Fitting a nanobody to a muconolactone isomerase domain

A phenylalanine sits on a helix of the target, among leucines, a proline and an alanine, in a hydrophobic patch with charged residues at its edges. The target is a muconolactone isomerase domain-containing protein from Bacteroidota, and the binder is a 119-residue nanobody.

Target sequence: MKRIIVDIVSNLDAIPNLQDLLPLEFAASLALKEKGVLENLFTKEDRMGAVLIFQDLELEQAKDAVSKLPLFDYFEKVEYFEVSKHF

Starting nanobody: QVKLEESGGGLVQAGRSLRLSCAASEHFSNFIFLGWFRQAPGKERESVAVIFWDGSLTSYADSVKGRFTISRDNAKKTLYLQMNSLKPEDTAVYYCAAYSEESGFEWSWGQGTQVTVSS

A model of the two together, with the target as the first chain:
Amino acid sequence: MKRIIVDIVSNLDAIPNLQDLLPLEFAASLALKEKGVLENLFTKEDRMGAVLIFQDLELEQAKDAVSKLPLFDYFEKVEYFEVSKHF
Amino acid sequence: QVKLEESGGGLVQAGRSLRLSCAASEHFSNFIFLGWFRQAPGKERESVAVIFWDGSLTSYADSVKGRFTISRDNAKKTLYLQMNSLKPEDTAVYYCAAYSEESGFEWSWGQGTQVTVSS
Repeated sequence: MKRIIVDIVSNLDAIPNLQDLLPLEFAASLALKEKGVLENLFTKEDRMGAVLIFQDLELEQAKDAVSKLPLFDYFEKVEYFEVSKHF
Repeated sequence: QVKLEESGGGLVQAGRSLRLSCAASEHFSNFIFLGWFRQAPGKERESVAVIFWDGSLTSYADSVKGRFTISRDNAKKTLYLQMNSLKPEDTAVYYCAAYSEESGFEWSWGQGTQVTVSS
């Protein structure tokens, strides 16, 4: 089963008005989950970003989805890994 | 419909502390975020603090960072706002709020509790 892992680096403590943006970010992520393409969302314990796991998407579609997230302008680095899920 | 009931407001001298409480009618796992907002006379409602339902992620308005702490007790279905080093500028009606997919990604509001900080 193919997945796309997205590693997002961002310093949450440096984002202005994060308290207003977090609900919008989670709402956008939940919409992707409802469409069946976002399997998991993790926020990093050190507050330095997030990890997303996409399914049933091509890489360019995953990049497009990430580019539309409310916090995208604050992402310092975004890396994509196409992987195979065994279990 | 979620019901939210704030308590703990009142009149307090500048430099002192208050702790606000908000009792929710539902388990916090039914929400995405919980938060405290405030509205001063003649101003728009503004967000003060937001917490992910499990407590793992918090954010504060710049004007309250280091002075206010949001927390929750899932077992009691209660949200708290510890307000230290209060200033006259903190005078407002404080609202407890919950954000959920069930409500269409909108905040549901409590009735509010008045906090008045005298110099």

Numbering runs sequentially along each chain, with no antibody scheme. Every effect rests on how a model rates the predicted interface, so structures and outcomes alike are computed, not measured.

That phenylalanine is the target's F26, and the nanobody initially surrounds it with I32 and F33 from CDR1 and F52 and L57 from CDR2. CDR3 lies along the target's P23, A27 and L30. Each variant is made from the best design so far, called the reference, and compared with it.

The first variant combines F to G at position 52, Y to R at 99 and E to R at 101, and ranks far worse. The model cannot place it with confidence. It gives up the rings that met the target's F26 and P23, which may outweigh removing a negative charge near the target's E34, but the three effects cannot be separated.

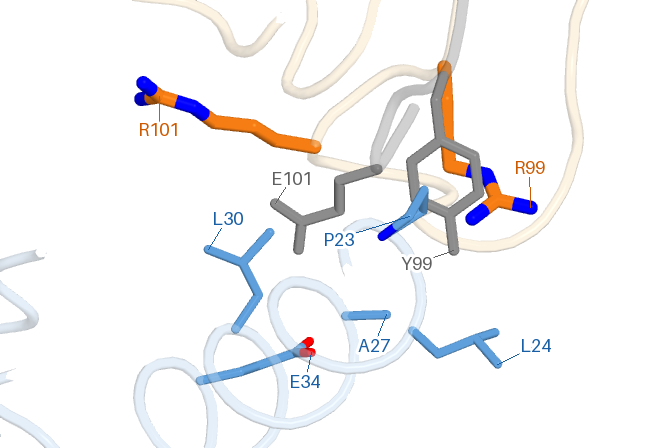
Y to R at 99 and E to R at 101, overlaid on the earlier pose near P23, A27 and E34, with old side chains gray, new ones orange and target residues blue. Here and below, any dashes link polar atoms that lie close in one sampled model; a bond that most other predictions lack is treated as absent in the text.

With F to L at position 52 alone, predicted binding is greatly improved, and this becomes the reference. Leucine rests against the target's F26 just as phenylalanine did, while the binder's Y99 loses a hydrogen bond to the target's P23 backbone. These contacts do not explain the gain.

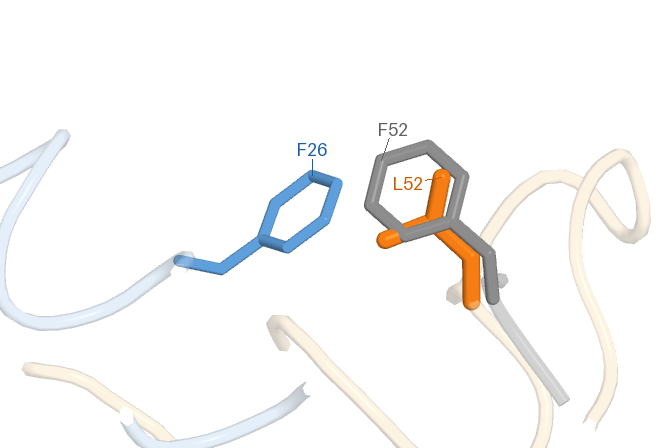
F to L at 52, beside the target's F26.

Y to F at position 99, in CDR3, improves the modelled interface and is carried forward. Both rings lie on the target's P23 and A27. The tyrosine had already lost its hydrogen bond, so dropping an unpartnered hydroxyl probably suits this nonpolar surface.

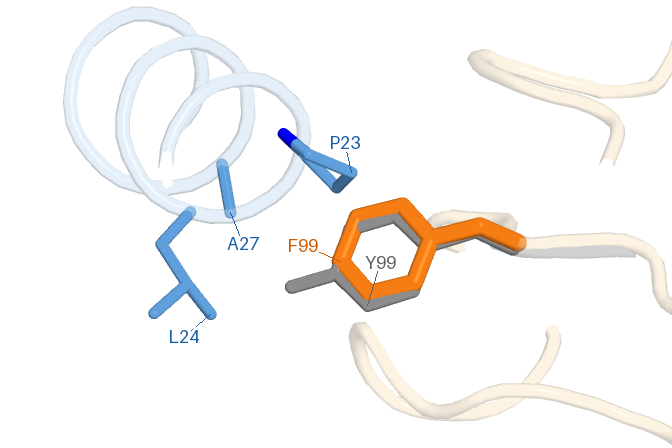
Y to F at 99, with the target's P23, L24 and A27.

I to L at position 32 leaves predicted binding essentially unchanged, so isoleucine stays. Leucine keeps the contact with the target's F26 and trades L30 for A27, apparently an even exchange.

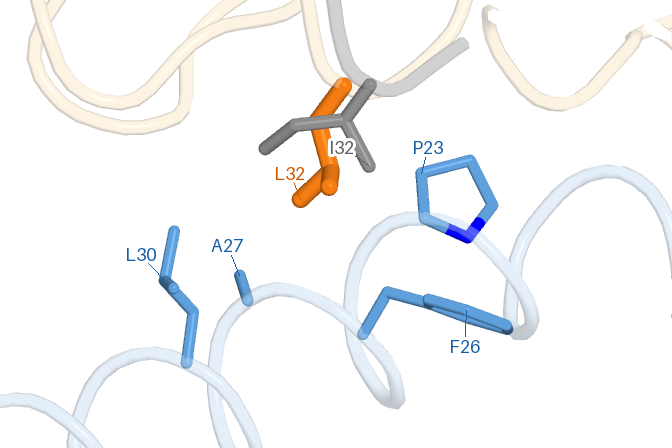
I to L at 32, with the target's F26, A27 and L30.

I to W at position 32 is predicted to diminish binding. Isoleucine touches both F26 and L30 on the target, whereas tryptophan meets only L30. The broad ring may be too bulky to settle against both.

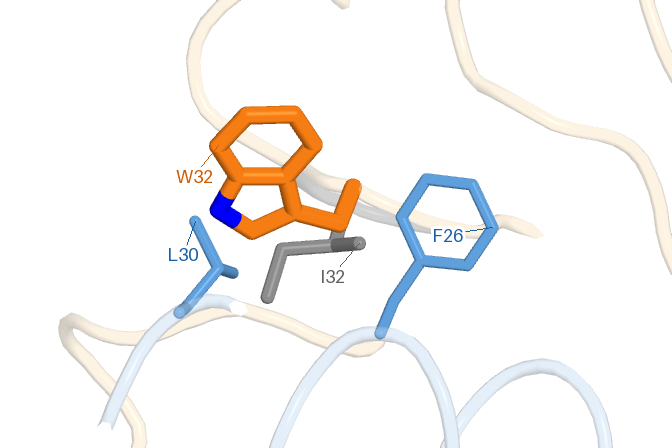
I to W at 32, near the target's F26 and L30.

Next door, F to E at position 33 makes the modelled interface deteriorate sharply. Glutamate still reaches the target's L22 and P23 but loses F26, and the binder's L57 also leaves F26, picking up the target's L12. A charge on this oily patch is probably costly.

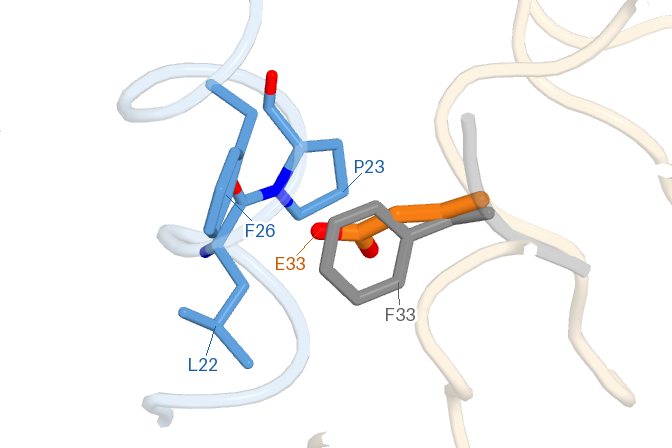
F to E at 33, with the target's L22, P23 and F26.

L to E at position 57 ranks far worse and yields no reliable pose. The leucine covers the target's L22 and F26, neither of which can compensate a carboxylate for the water it would shed.

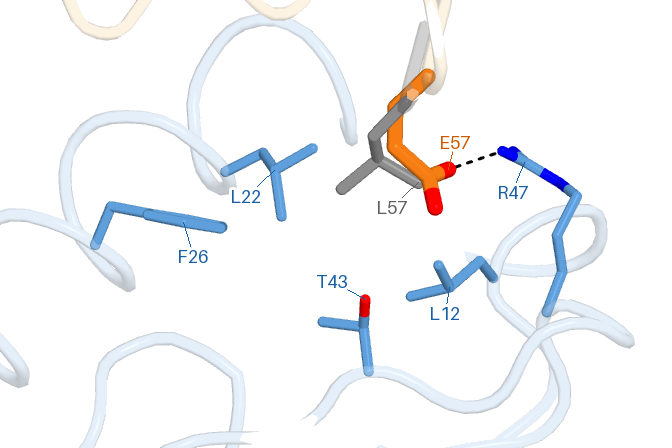
L to E at 57, with the target's L22, F26 and R47.

After F to Y at position 105, in CDR3, the design ranks about the same, and the reference stands. Tyrosine keeps the target's A27, loses L30 and gains a hydrogen bond to E34. The new polar contact seems only to offset the lost packing.

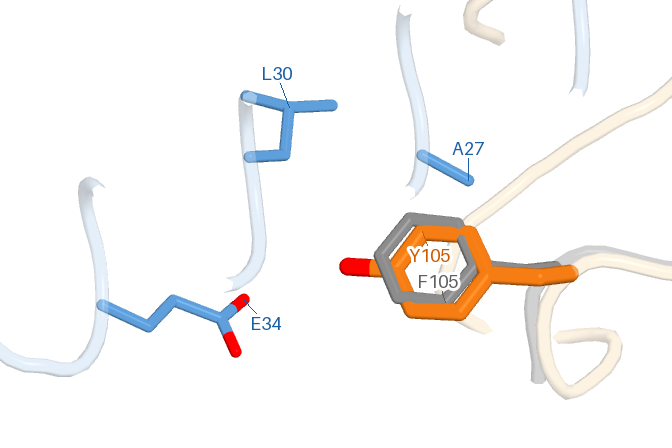
F to Y at 105, with the target's A27, L30 and E34.

With I to F at position 32, the nanobody is predicted to bind more weakly. Like tryptophan, phenylalanine retains the target's L30 and loses F26. Both aliphatic residues keep F26, suggesting that shape matters more here than added hydrophobic bulk.

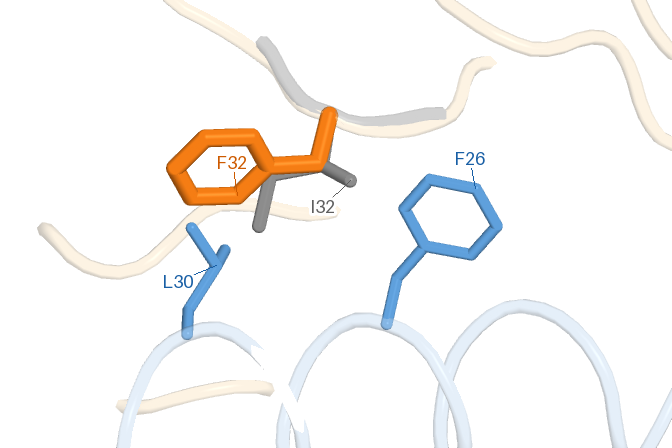
I to F at 32, near the target's F26 and L30.

W to M at position 107, in CDR3, greatly reduces predicted binding. Tryptophan lies against the target's P23, while methionine finds no consistent contact. Proline packs well on aromatic faces, which a thin, flexible chain presumably cannot replace.

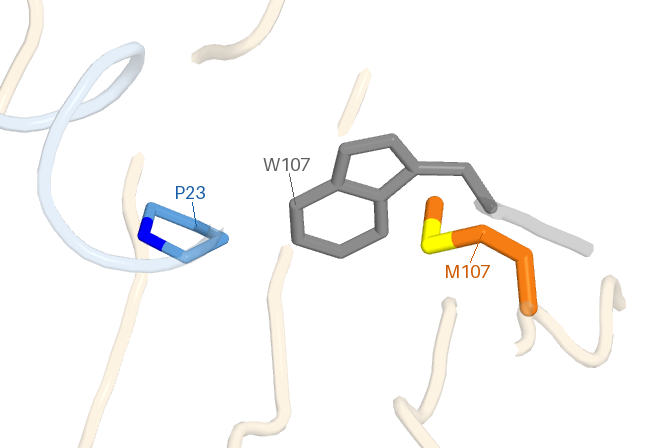
W to M at 107, beside the target's P23.

S to D at position 59, in CDR2, ranks worse. Aspartate preserves serine's packing on the target's L18 and Q19 and its hydrogen bond to the Q19 backbone, and even adds a salt bridge to R47. The contacts alone do not account for the loss, though partly burying a charge may cost more than the bridge returns.

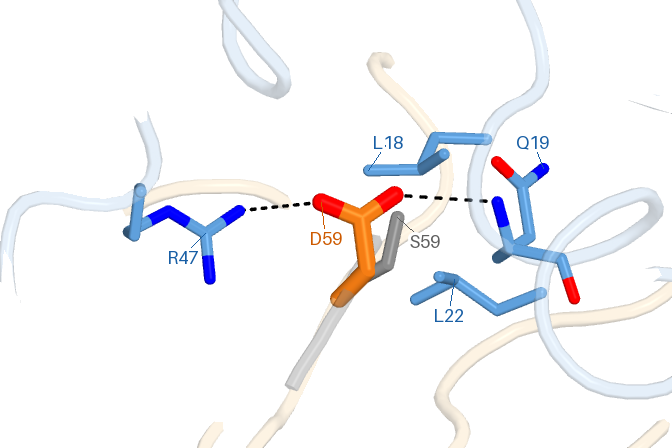
S to D at 59, with the target's L18, Q19 and R47.

L to T at position 57 is predicted to weaken binding severely. Threonine only grazes the target's L22 and R47 and no longer reaches F26. It is probably too short and polar to cover what leucine does.

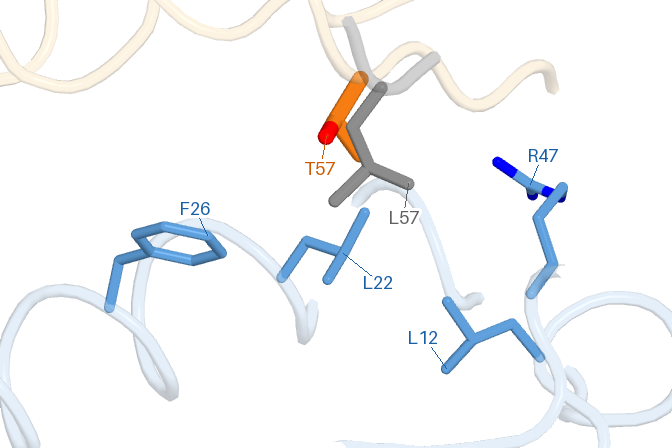
L to T at 57, with the target's L22, F26 and R47.

The modelled interface deteriorates with F to Y at position 33. The ring still meets the target's L22, P23 and F26, but the binder's F105 loses the target's L30. The hydroxyl may be hard to accommodate here, nudging the loops out of place.

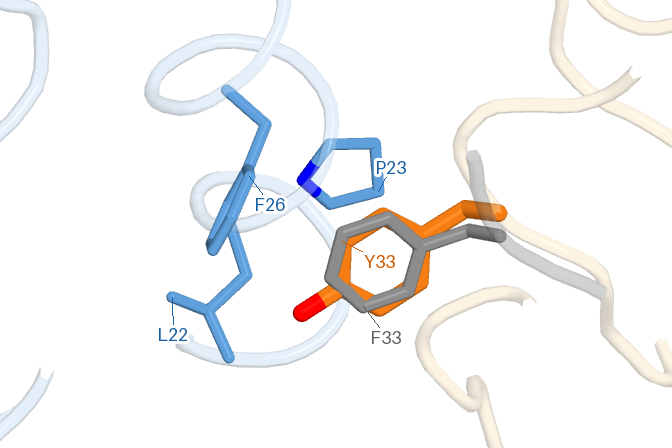
F to Y at 33, with the target's L22, P23 and F26.

Combining T to Q at position 58, F to Q at 99 and W to M at 107 ranks far worse, with no dependable pose. Both CDR3 rings on the target's P23 are gone, and the change at 107 was already damaging alone. The binder's T58 bonds to the target's R47 through backbone, and the effect of replacing it cannot be isolated.

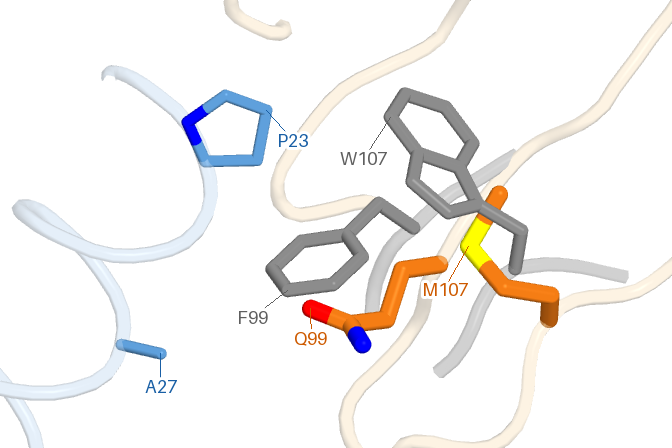
F to Q at 99 and W to M at 107, overlaid on the earlier pose by the target's P23 and A27.

L to P at position 57 sharply reduces predicted binding and leaves the pose uncertain. Proline lacks leucine's reach toward the target's L22 and F26, and may also distort CDR2.

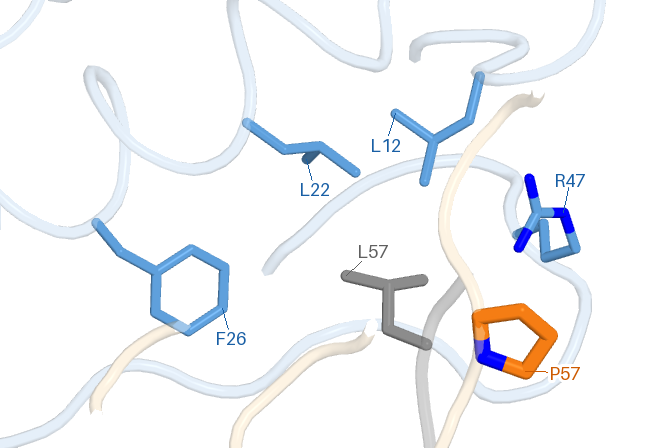
L to P at 57, overlaid on the earlier pose near the target's L22 and F26.

V to P at position 50 ranks far worse, again without a trustworthy pose. Valine sits against the target's Q19 from the strand leading into the CDR2 loop. Proline has no backbone NH and could disrupt that strand, so the damage may extend beyond one contact.

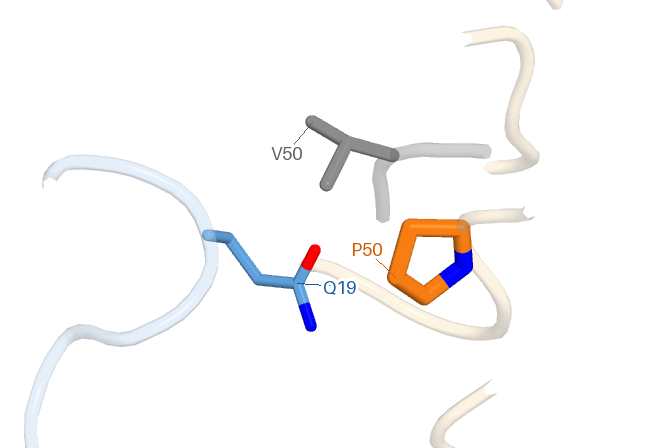
V to P at 50, beside the target's Q19.

Together, L to F at position 52, S to A at 59 and E to Q at 101 are predicted to boost binding, and all three enter the reference. The restored phenylalanine meets the target's F26, as leucine did. Alanine keeps the target's L18 and Q19 but gives up serine's hydrogen bond. Glutamine only brushes the target's L30 and E34, and removes a negative charge that sat close to E34. Relief of that repulsion is plausible, but no single substitution can take the credit, and the earlier advantage of leucine at 52 may depend on its surroundings.

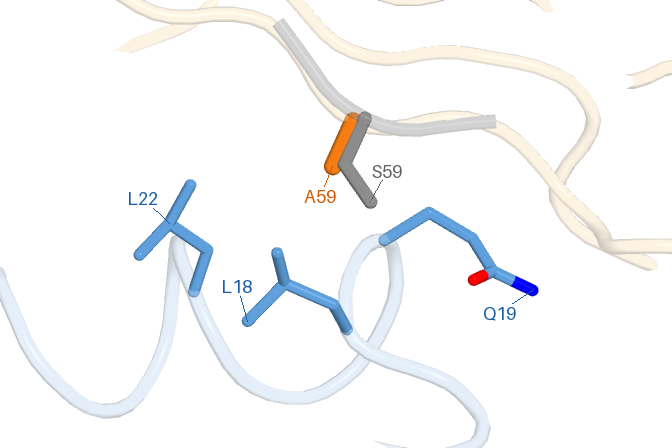
S to A at 59, with the target's L18, Q19 and L22.

I to K at position 32 is predicted to diminish binding drastically, and the model settles on no clear pose. Lysine would bring a charge to the target's F26 and L30, where isoleucine offers a matching nonpolar surface.

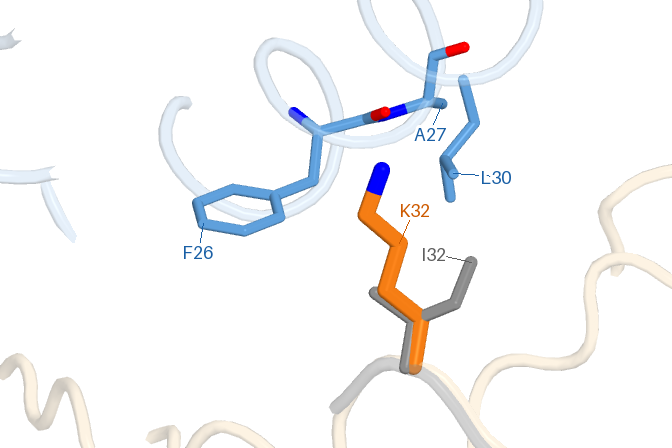
I to K at 32, overlaid on the earlier pose near the target's F26, A27 and L30.

With F to L at position 33, predicted binding is about the same, so phenylalanine is retained. Leucine covers the target's L22, P23 and F26 too, although the binder's F99 loses the target's A27. This position appears to need a nonpolar side chain, but not necessarily a ring.

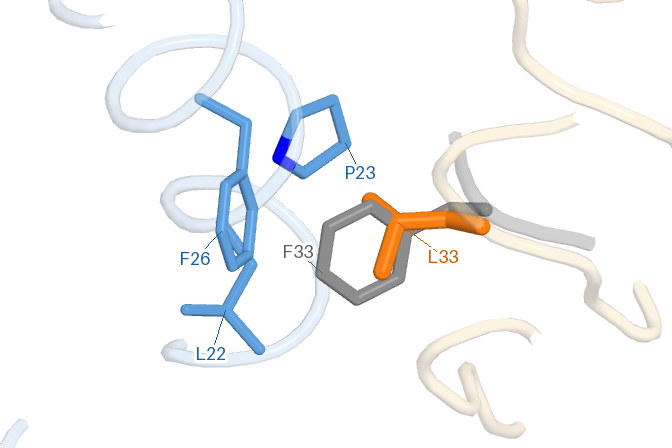
F to L at 33, with the target's L22, P23 and F26.

The best design overall is the current reference, which differs from the start by S to A at 59, Y to F at 99 and E to Q at 101. It ranks far better than the starting nanobody, and its interface is predicted with confidence.

Final nanobody: QVKLEESGGGLVQAGRSLRLSCAASEHFSNFIFLGWFRQAPGKERESVAVIFWDGSLTAYADSVKGRFTISRDNAKKTLYLQMNSLKPEDTAVYYCAAFSQESGFEWSWGQGTQVTVSS

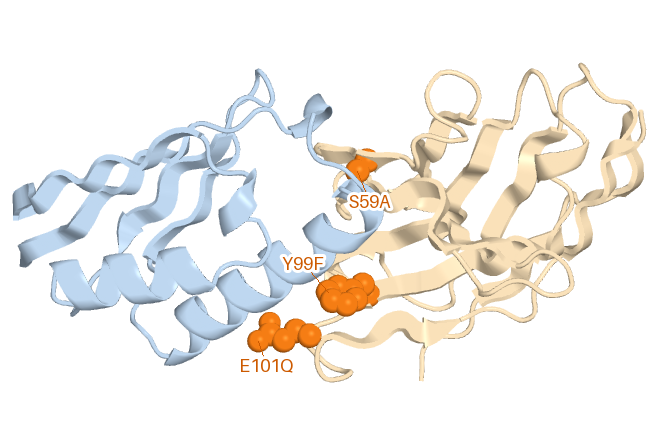
The final complex, with the target pale blue, the binder pale orange and side chains that differ from the start as orange spheres.

For this target, the predictions favor close nonpolar cover of L22, P23, F26, A27 and L30. On the binder, that means isoleucine or leucine at 32, phenylalanine or leucine at 33 and at 52, and leucine at 57. The target's P23 is best served by phenylalanine at 99 and tryptophan at 107, while 105 accepts phenylalanine or tyrosine. At the rim, the best design has a small residue at 59 and a neutral one at 101, and keeps hydrogen bonds from its S47 and T58 to the target's D20 and R47.

The predictions disfavor charges at binder positions 32, 33 and 57, aromatic bulk at 32, a hydroxyl on the ring at 33, a shorter side chain at 57 and proline at 50 or 57. They also give little reason to chase polar contacts at the edge, since neither the added hydrogen bond at 105 nor the salt bridge at 59 improves the modelled interface.